Client: I want to understand one patch of a bacterial ABM domain-containing protein, where helices, strands and a loop form the surface that a nanobody covers.
Target sequence: MLTVVAKLSAKPGRGDELAAILAEQVAAVVKAEPDCLVYRLHRSKKNPDLFLFYEQYRSDAAFDAHRKGPHLAAFRERRDPLVAGPPEVEFYLSSTD
Starting nanobody sequence: QVQLQESGGGLVQAGGSLRLSCAASAAISKFQAVGWYRQAPGKERAAAAAAFNEGFTRAADSVKGRFTISRDNAKNTVYLQMNSLKPEDTAVYYCAAERDIWDPPDYWGQGTQVTVSS

Predicted structure:
């Protein structure tokens, strides 16, 4: 099981617009990718333009399918004008359970 | 424009080892991931291994424990050490670089053939 934490910044002041697009993306991923076990979007309490994805995948193959999948691709053109840059990504292995 | 050049492919007997190299014309530290894809005869191109920034690496389940990816930022080079090779590892291996790990690779190498004889 692979845990991924990804932080994504909107361009200054574009947080509400990005939030709407990312909510649609979350719904699409949750519906279509059963091996993406957790896919949750969070918004920073301090910075309304900063978002955090908490993600869990059954396997490395599930993560690769997600990151290369059509559901992320479908939202790329709508996200790109709103984001400040590529997400910051960290990878974790579950140490409990 | 970044160029990626693979080397180290060839013919090897099953159980043998090969080391592939991918030299980049620009700093590989600017990419979130650099990795290797392979395309076996009659198959679609599939991810084999990826080296992410800050030391994380990943390998497909089919090669996990046998293939090791590493990167040398000072030499702008990514390596794929392939051990315990099997005939099913026969493929064209492509180096690829990704600015954003959620997007398709921005750059591809020309590919290097690996053939594993039984």
């Amino acid at each position: 099981m692979l845990t991924v934490v990804a932080k994504l910044s909107a361009k200054p002041g574009r947080g509400d617009e990005l939030a709407a697009i990312l909510a649609e993306q979350v719904a699409a991923v949750v519906k279509a990718e059963p091996d993406c076990l957790v896919y949750r979007l969070h918004r920073s309490k301090k910075n309304p333009d900063l978002f955090l994805f908490y993600e869990q995948y059954r396997s490395d193959a599930a993560f690769d399918a997600h990151r290369k999948g059509p559901h992320l691709a479908a939202f790329r053109e709508r996200r790109d004008p709103l984001v400040a840059g590529p997400p910051e990504v960290e990878f974790y292995l579950s140490s409990t359970d | 424009q970044v160029q990626l050049q693979e080397s180290g492919g060839g013919l090897v007997q099953a159980g043998g080892s090969l080391r592939l190299s991918c030299a980049a014309s620009a700093a590989i530290s600017k990419f979130q991931a650099v990795g290797w894809y392979r395309q076996a005869p009659g198959k679609e191109r599939a991810a084999a291994a990826a080296a992410f920034n800050e030391g994380f690496t990943r390998a497909a389940d089919s090669v996990k424990g046998r293939f090791t990816i590493s990167r040398d930022n000072a030499k702008n080079t990514v390596y794929l050490q392939m051990n315990s090779l099997k005939p099913e590892d026969t493929a064209v291996y492509y180096c690829a670089a990704e600015r954003d790990i959620w997007d398709p690779p921005d750059y591809w190498g020309q590919g290097t053939q690996v053939t594993v004889s039984s």
What does the nanobody meet there?

Consultant: A greasy centre with charge around it. The target offers Phe63, Leu72, Val89 and Phe91, the loop prolines Pro86 and Pro87, the basic Arg67, Lys68, Arg76 and Arg79, and the acidic Asp60 and Asp64. In the nanobody's CDR2, Phe52 lies against the target's Phe63, Arg67 and Phe91, while Arg58 pairs with Asp60 and Asp64. In CDR3, Glu98 pairs with Arg67 and Lys68, and Trp102 reaches Phe63, Leu72 and Pro87. Numbers simply count along each chain. Nobody has measured binding here: the structures and the verdicts alike are computed.

Client: Start with CDR3. Will D100G let the binder engage the target more strongly?

Consultant: No, far less strongly, by prediction. Asp100 rests against the target's Pro86. With glycine the model finds no dependable placement, so the new contacts can't be read. Glycine removes both the side chain and its negative charge, which may matter beside so many arginines. Asp100 stays.

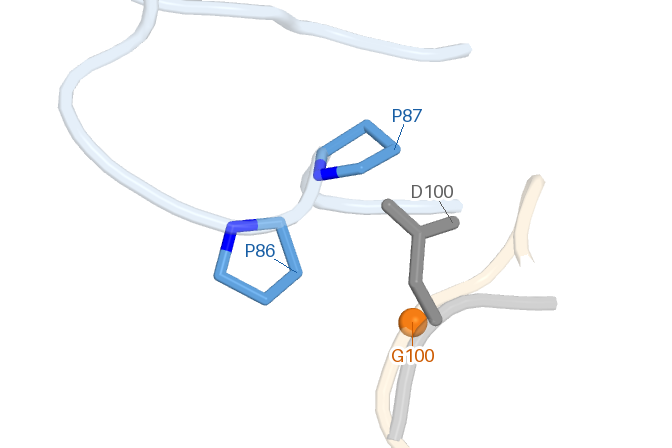
D100G in close-up, with the old side chain gray, the new one orange and the target's Pro86 and Pro87 blue. In every panel, a dashed line is a polar contact in that particular model; the discussion ignores those that don't recur across predictions.

Client: Is D103G, a little further along CDR3, harmful or helpful?

Consultant: Neither, apparently; the predicted binding is about the same. Asp103 makes a backbone hydrogen bond to the target's Lys68 and touches Arg76. Gly103 instead pairs backbone to backbone with Arg67, while neighbouring Asp100 gains a salt bridge with Arg79. These gains and losses may roughly cancel. The working design keeps Asp103.

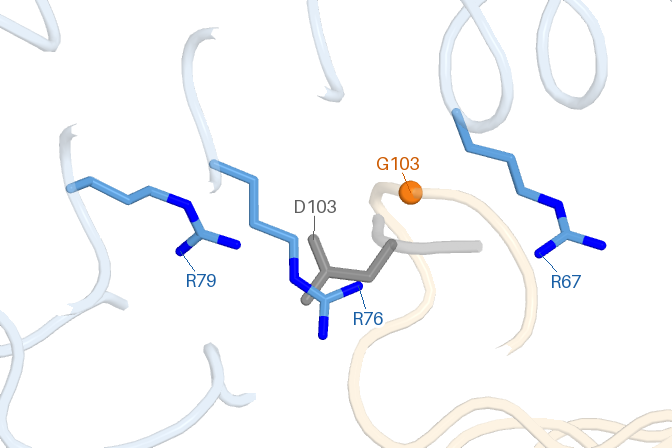
D103G in close-up, with the target's Arg67, Arg76 and Arg79.

Client: If I101L went into the binder, would the complex with the target be more or less stable?

Consultant: Much less stable, the model expects. Ile101 sits against the target's Val89, and its backbone hydrogen-bonds to Arg67. Leucine is equally greasy and the same size, differing only in where it branches, yet the modelled pose becomes unreliable. The contacts don't explain so large a drop. Ile101 stays.

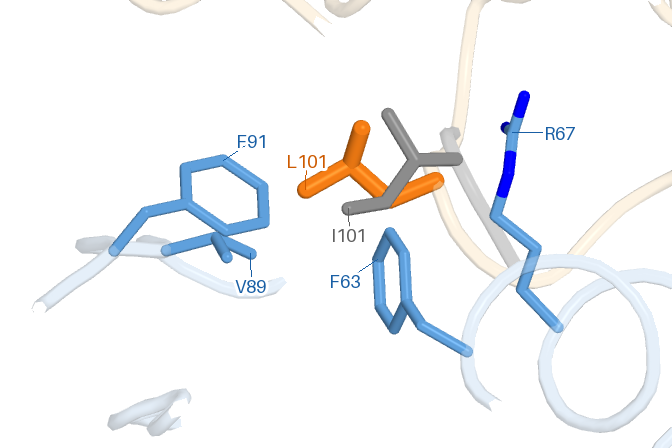
I101L in close-up, laid onto the earlier pose, with the target's Phe63, Arg67, Val89 and Phe91.

Client: Does combining A50Y, F52G and R99Y confer improved recognition of the target?

Consultant: No, predicted recognition worsens greatly. Phe52 covers the target's Phe63, Arg67 and Phe91; Ala50 only grazes Arg67, and Arg99 only grazes Pro86. Again there is no trustworthy pose to compare. Glycine gives up the whole aromatic ring at 52, a plausible cause, but the three mutations aren't separated. None is kept.

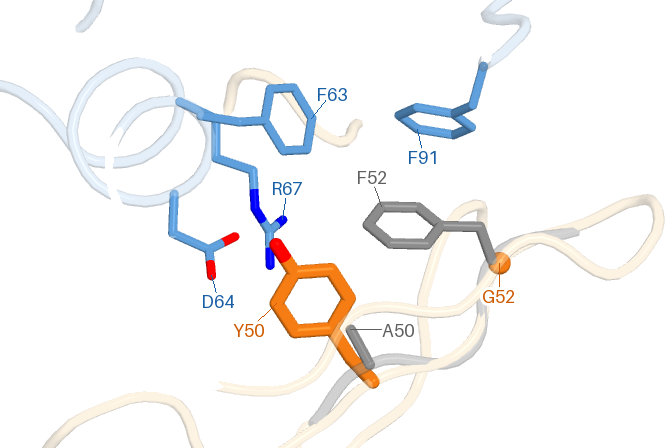
F52G and A50Y in close-up, laid onto the earlier pose, with the target's Phe63, Asp64, Arg67 and Phe91.

Client: Will R58M, in CDR2, let the binder engage the target more strongly?

Consultant: Yes, more strongly, by prediction, and Met58 joins the working design. Arg58 has salt bridges with the target's Asp60 and Asp64 and also touches Leu2 and Phe63. Met58 keeps only contact with the two aspartates. Nearby, Phe56 gains Leu2 and Asp60, while Trp102 shifts away from Val4, Phe63 and His66 towards Leu8. An uncharged, flexible side chain may suit this partly greasy edge, though the lost salt bridges leave the gain only partly explained.

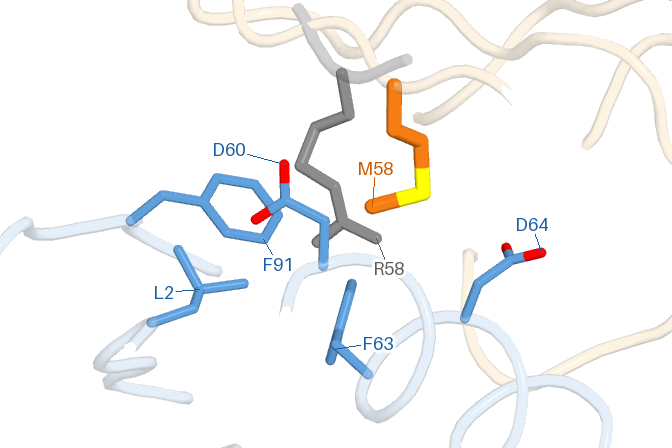
R58M in close-up, with the target's Leu2, Asp60, Phe63, Asp64 and Phe91.

Client: Are F56V, R99Y and P104A together harmful or helpful?

Consultant: Neither, apparently; the computed result barely moves. Phe56 touches the target's Leu2, Asp60 and Phe91, and the smaller Val56 keeps only Phe91. Met58 compensates in part, gaining Phe63 and Phe91 but losing Asp64. Tyr99 still grazes Pro86, and Ala104 still grazes Arg76. The set isn't adopted.

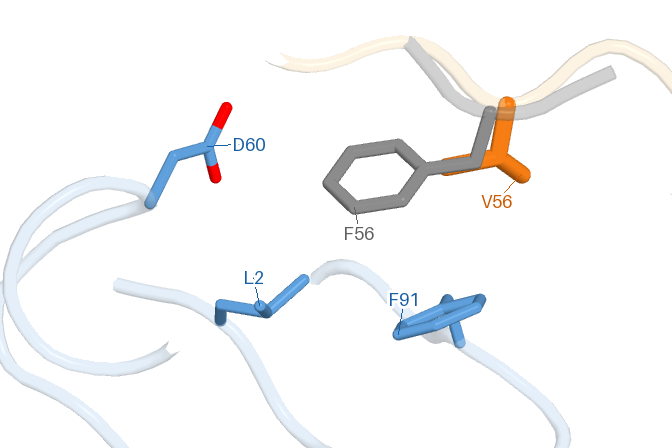
F56V in close-up, with the target's Leu2, Asp60 and Phe91.

Client: If W102F went into the binder, would the complex with the target be more or less stable?

Consultant: More stable, the model expects, so Phe102 is carried forward. Trp102 now lies against the target's Leu8, Phe53, Leu72, Arg79 and Pro87. Phe102 keeps Leu72 and Pro87, takes up Phe63 and Arg67, and adds a backbone hydrogen bond to Arg76. The smaller ring may fit this pocket better while staying aromatic.

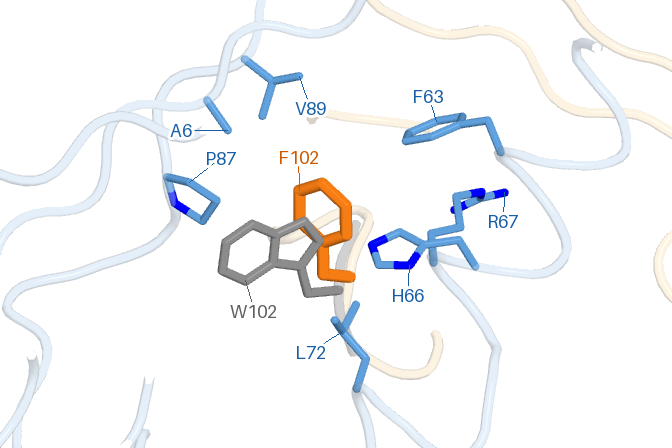
W102F in close-up, with the target's Ala6, Phe63, His66, Arg67, Leu72, Pro87 and Val89.

Client: Does N53S, in CDR2, confer improved recognition of the target?

Consultant: No; predicted recognition is essentially unaffected. Neither Asn53 nor Ser53 has a lasting contact with the target, and both are small and polar, so little change is unsurprising. Asn53 stays for now.

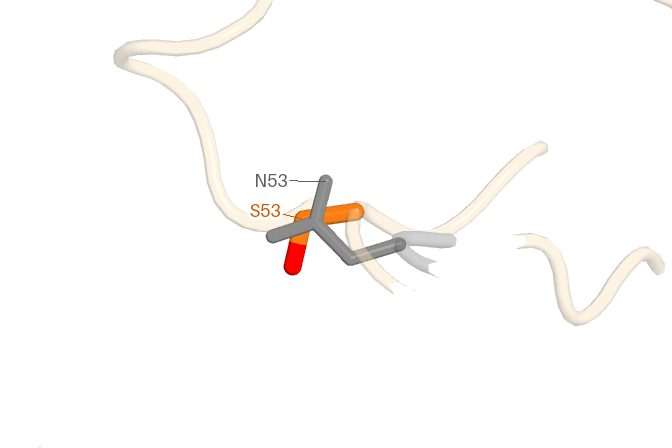
N53S in close-up, with no target residue near enough to be drawn.

Client: Will F52Y, D100F and D103S together let the binder engage the target more strongly?

Consultant: No, far less strongly, by prediction. Tyr52 keeps all of Phe52's contacts and adds a hydrogen bond to the target's Asp64. Phe100 still touches Pro86. Ser103 loses the salt bridge that Asp103 now has with Arg76, but pairs backbone to backbone with Arg67. The contacts look too well preserved to explain the size of the fall. Losing the charge at 100 may contribute, but the set can't show it. All three are dropped.

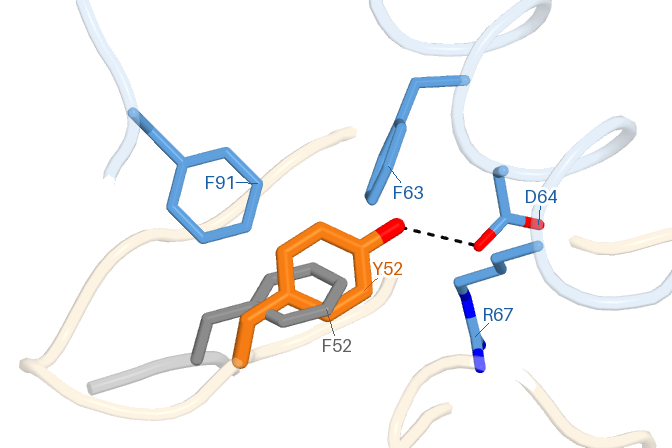
F52Y in close-up, with the target's Phe63, Asp64, Arg67 and Phe91.

Client: Are F52Y, I101F and F102L together harmful or helpful?

Consultant: Strongly harmful, apparently, on the model's reckoning. All three positions line the greasy centre: Phe52 on the target's Phe63, Arg67 and Phe91, Ile101 on Phe63 and Val89, Phe102 on Phe63, Arg67, Leu72 and Pro87. The variant has no settled pose, so its contacts can't be compared. Changing three core side chains at once may spoil their fit, but no single one can be blamed. The working design is unchanged.

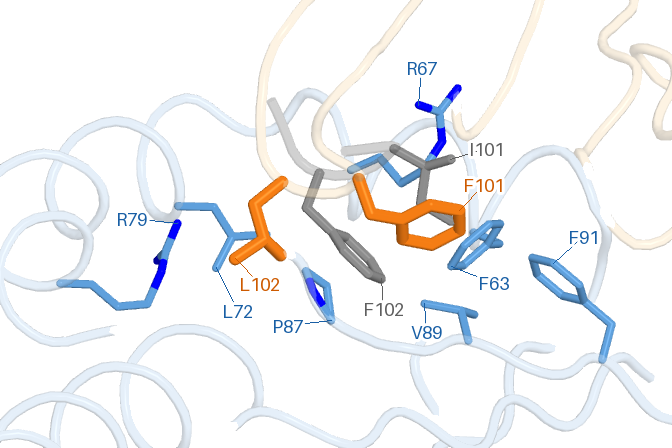
F102L and I101F in close-up, with the target's Phe63, Arg67, Leu72, Arg79, Pro87, Val89 and Phe91.

Client: If N53S, D103G and P104G went in together, would the complex with the target be more or less stable?

Consultant: More stable, by prediction, and all three are carried forward. Ser53 again touches nothing. Asp103's salt bridge with the target's Arg76 gives way to Gly103's backbone pairing with Arg67, and Gly104 merely grazes Arg67 and Arg76, where Pro104 had a fuller contact with Arg76. Elsewhere, Gln32 in CDR1 reaches Pro86, and Asp100 gains a backbone hydrogen bond to Arg76. Two flexible glycines may let CDR3 settle more closely, but the credit belongs to the set.

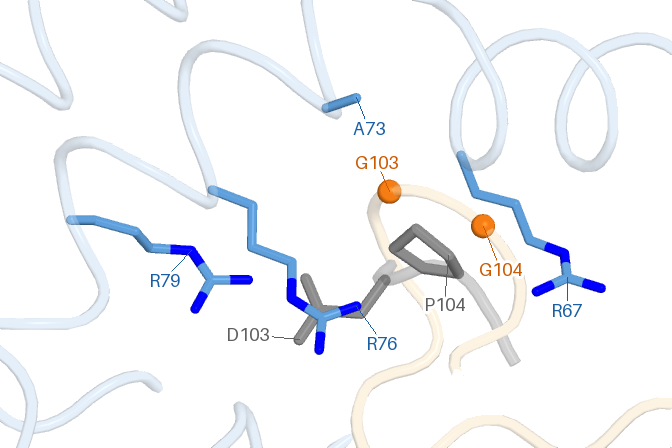
D103G and P104G in close-up, with the target's Arg67, Ala73, Arg76 and Arg79.

Client: Does combining E54D, F102W and G103D confer improved recognition of the target?

Consultant: No, predicted recognition worsens greatly. Asp54 keeps Glu54's contact with the target's Phe91. Trp102 loses Phe63, His66, Arg67 and Val89, along with the backbone hydrogen bond to Arg76. Asp103 regains a salt bridge with Arg76 but gives up the backbone pairing with Arg67. The bulkier ring may again fit poorly, though the mutations aren't separated. None is kept.

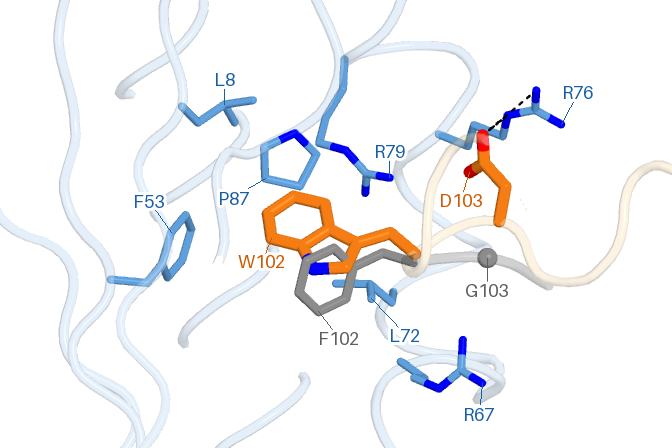
F102W and G103D in close-up, with the target's Leu8, Phe53, Arg67, Leu72, Arg76, Arg79 and Pro87.

Client: Will F52Y, G103A and G104V together let the binder engage the target more strongly?

Consultant: No, far less strongly, the model expects. Tyr52 holds Phe52's contacts and adds a hydrogen bond to the target's Arg67. Ala103 touches Arg76 but loses the backbone pairing with Arg67, and Val104 only grazes Arg76. Gln32 also leaves Pro86, and Asp100 loses its backbone hydrogen bond to Arg76. Stiffer residues in place of the glycines may disturb the loop, but the set doesn't isolate that. The glycines and Phe52 stay.

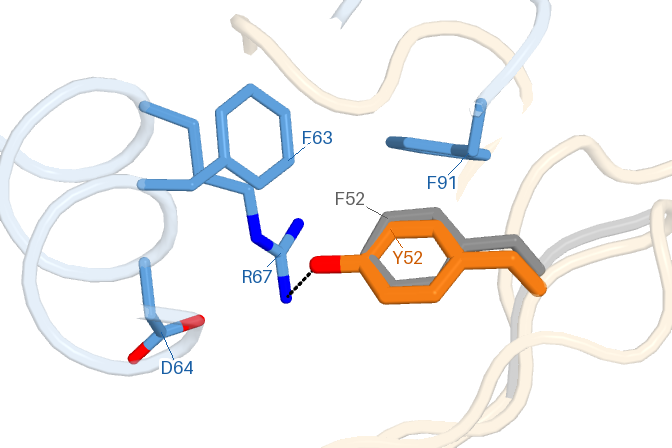
F52Y in close-up, with the target's Phe63, Asp64, Arg67 and Phe91.

Client: Is R99K harmful or helpful?

Consultant: Neither, apparently; the predicted binding is about the same. Arg99 sits near the target's Arg76, like charge facing like. Lys99 grazes Arg76 and Pro86. The positive charge is unchanged, which may be why little happens. Arg99 stays.

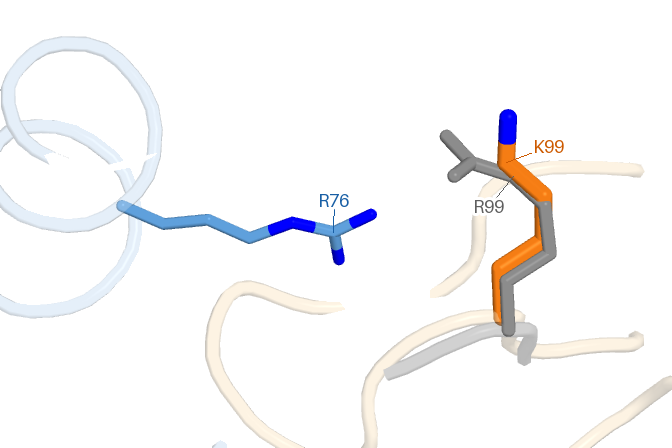
R99K in close-up, with the target's Arg76.

Client: If F52S, E54Q and R99Q went in together, would the complex with the target be more or less stable?

Consultant: Much less stable, by prediction. Ser52 only grazes the target's Phe91, losing Phe63 and Arg67. Gln54 keeps Phe91, and Gln99 touches nothing steadily. Ile101 moves from Val89 to Arg67, and Asp100 loses its backbone hydrogen bond to Arg76. A small polar side chain can't replace a ring on this greasy patch, which is a likely but unisolated cause. The set is rejected.

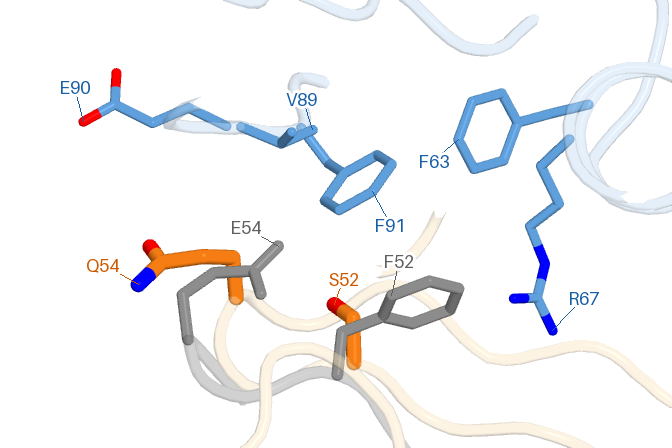
F52S and E54Q in close-up, with the target's Phe63, Arg67, Val89, Glu90 and Phe91.

Client: Does D100N confer improved recognition of the target?

Consultant: No, predicted recognition worsens, plainly though not drastically. Asp100 has a salt bridge with the target's Arg79, a backbone hydrogen bond to Arg76, and contacts with Arg76, Pro86 and Pro87. Asn100 keeps only Pro86. Asparagine is close in size but uncharged, so the lost negative charge is the likely reason. Asp100 stays.

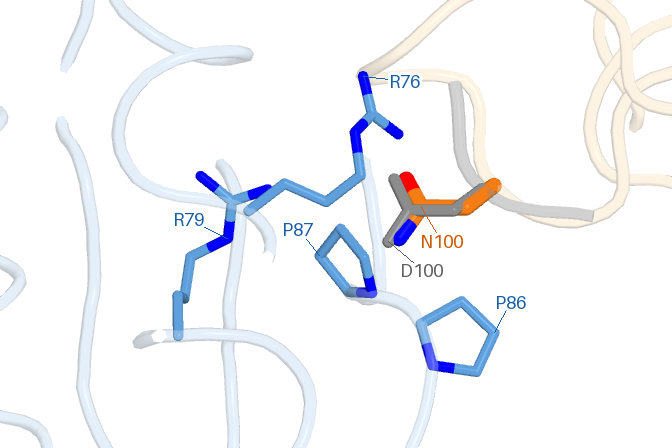
D100N in close-up, with the target's Arg76, Arg79, Pro86 and Pro87.

Client: Will F56N, F102R and D106Y together let the binder engage the target more strongly?

Consultant: No, far less strongly, by prediction. Arg102 finds a salt bridge with the target's Glu55 and a hydrogen bond to His66, but loses Phe63, Arg67, Leu72 and Val89. Asn56 keeps Phe91 and loses Leu2. Tyr106 gives up Asp106's salt bridge with Arg76 for a hydrogen bond to the backbone of Arg67 and contact with Lys68. Putting a positive charge in a greasy pocket ringed by arginines is a probable handicap, though the three changes remain entangled. None is adopted.

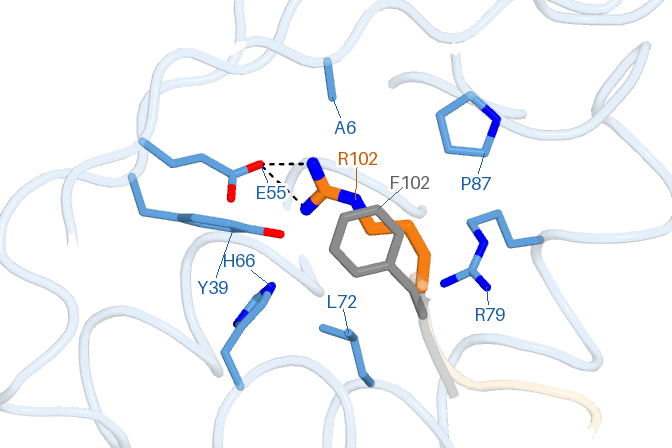
F102R in close-up, with the target's Ala6, Tyr39, Glu55, His66, Leu72, Arg79 and Pro87.

Client: So which design is the overall best?

Consultant: The one carrying N53S, R58M, W102F, D103G and P104G, which is predicted to bind far better than the start.
Best design sequence: QVQLQESGGGLVQAGGSLRLSCAASAAISKFQAVGWYRQAPGKERAAAAAAFSEGFTMAADSVKGRFTISRDNAKNTVYLQMNSLKPEDTAVYYCAAERDIFGGPDYWGQGTQVTVSS

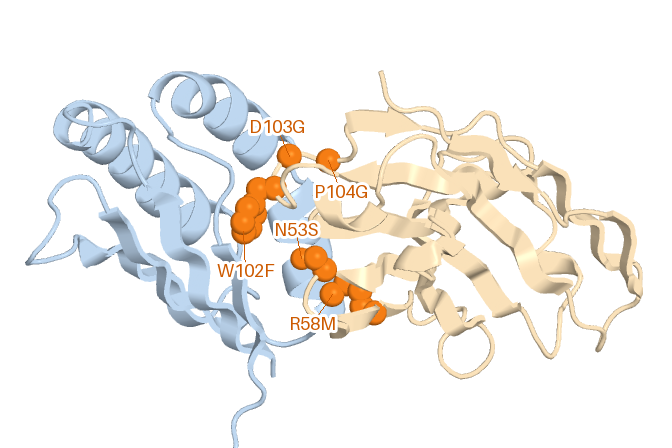
The whole complex, target pale blue and binder pale orange, with the side chains that differ from the start as orange spheres.

Client: What, then, does this target want from a binder?

Consultant: The predictions favor an aromatic and greasy core with negative charge beside it. At 102, phenylalanine is preferred to tryptophan in a direct swap, and sets bringing leucine, tryptophan or arginine there all fare badly. At 101, keep isoleucine: even leucine alone is heavily penalised. At 52, keep phenylalanine, since every set that changes it does poorly, though no change there is tested alone. At 100, keep aspartate, because glycine and asparagine each fail alone. At 58, methionine is favored over arginine, so a salt bridge isn't automatically worth having. Glycines at 103 and 104 look favorable as part of a set, while D103G alone is neutral in the starting design. Glu98 and Asp106 offer negative charge to the target's Arg67 and Arg76; keeping them is sensible, but neither is tested alone. Positions 53 and 99 tolerate similar replacements. Avoid trading away the aromatic core or the charge at 100, and be wary of changing several core residues at once.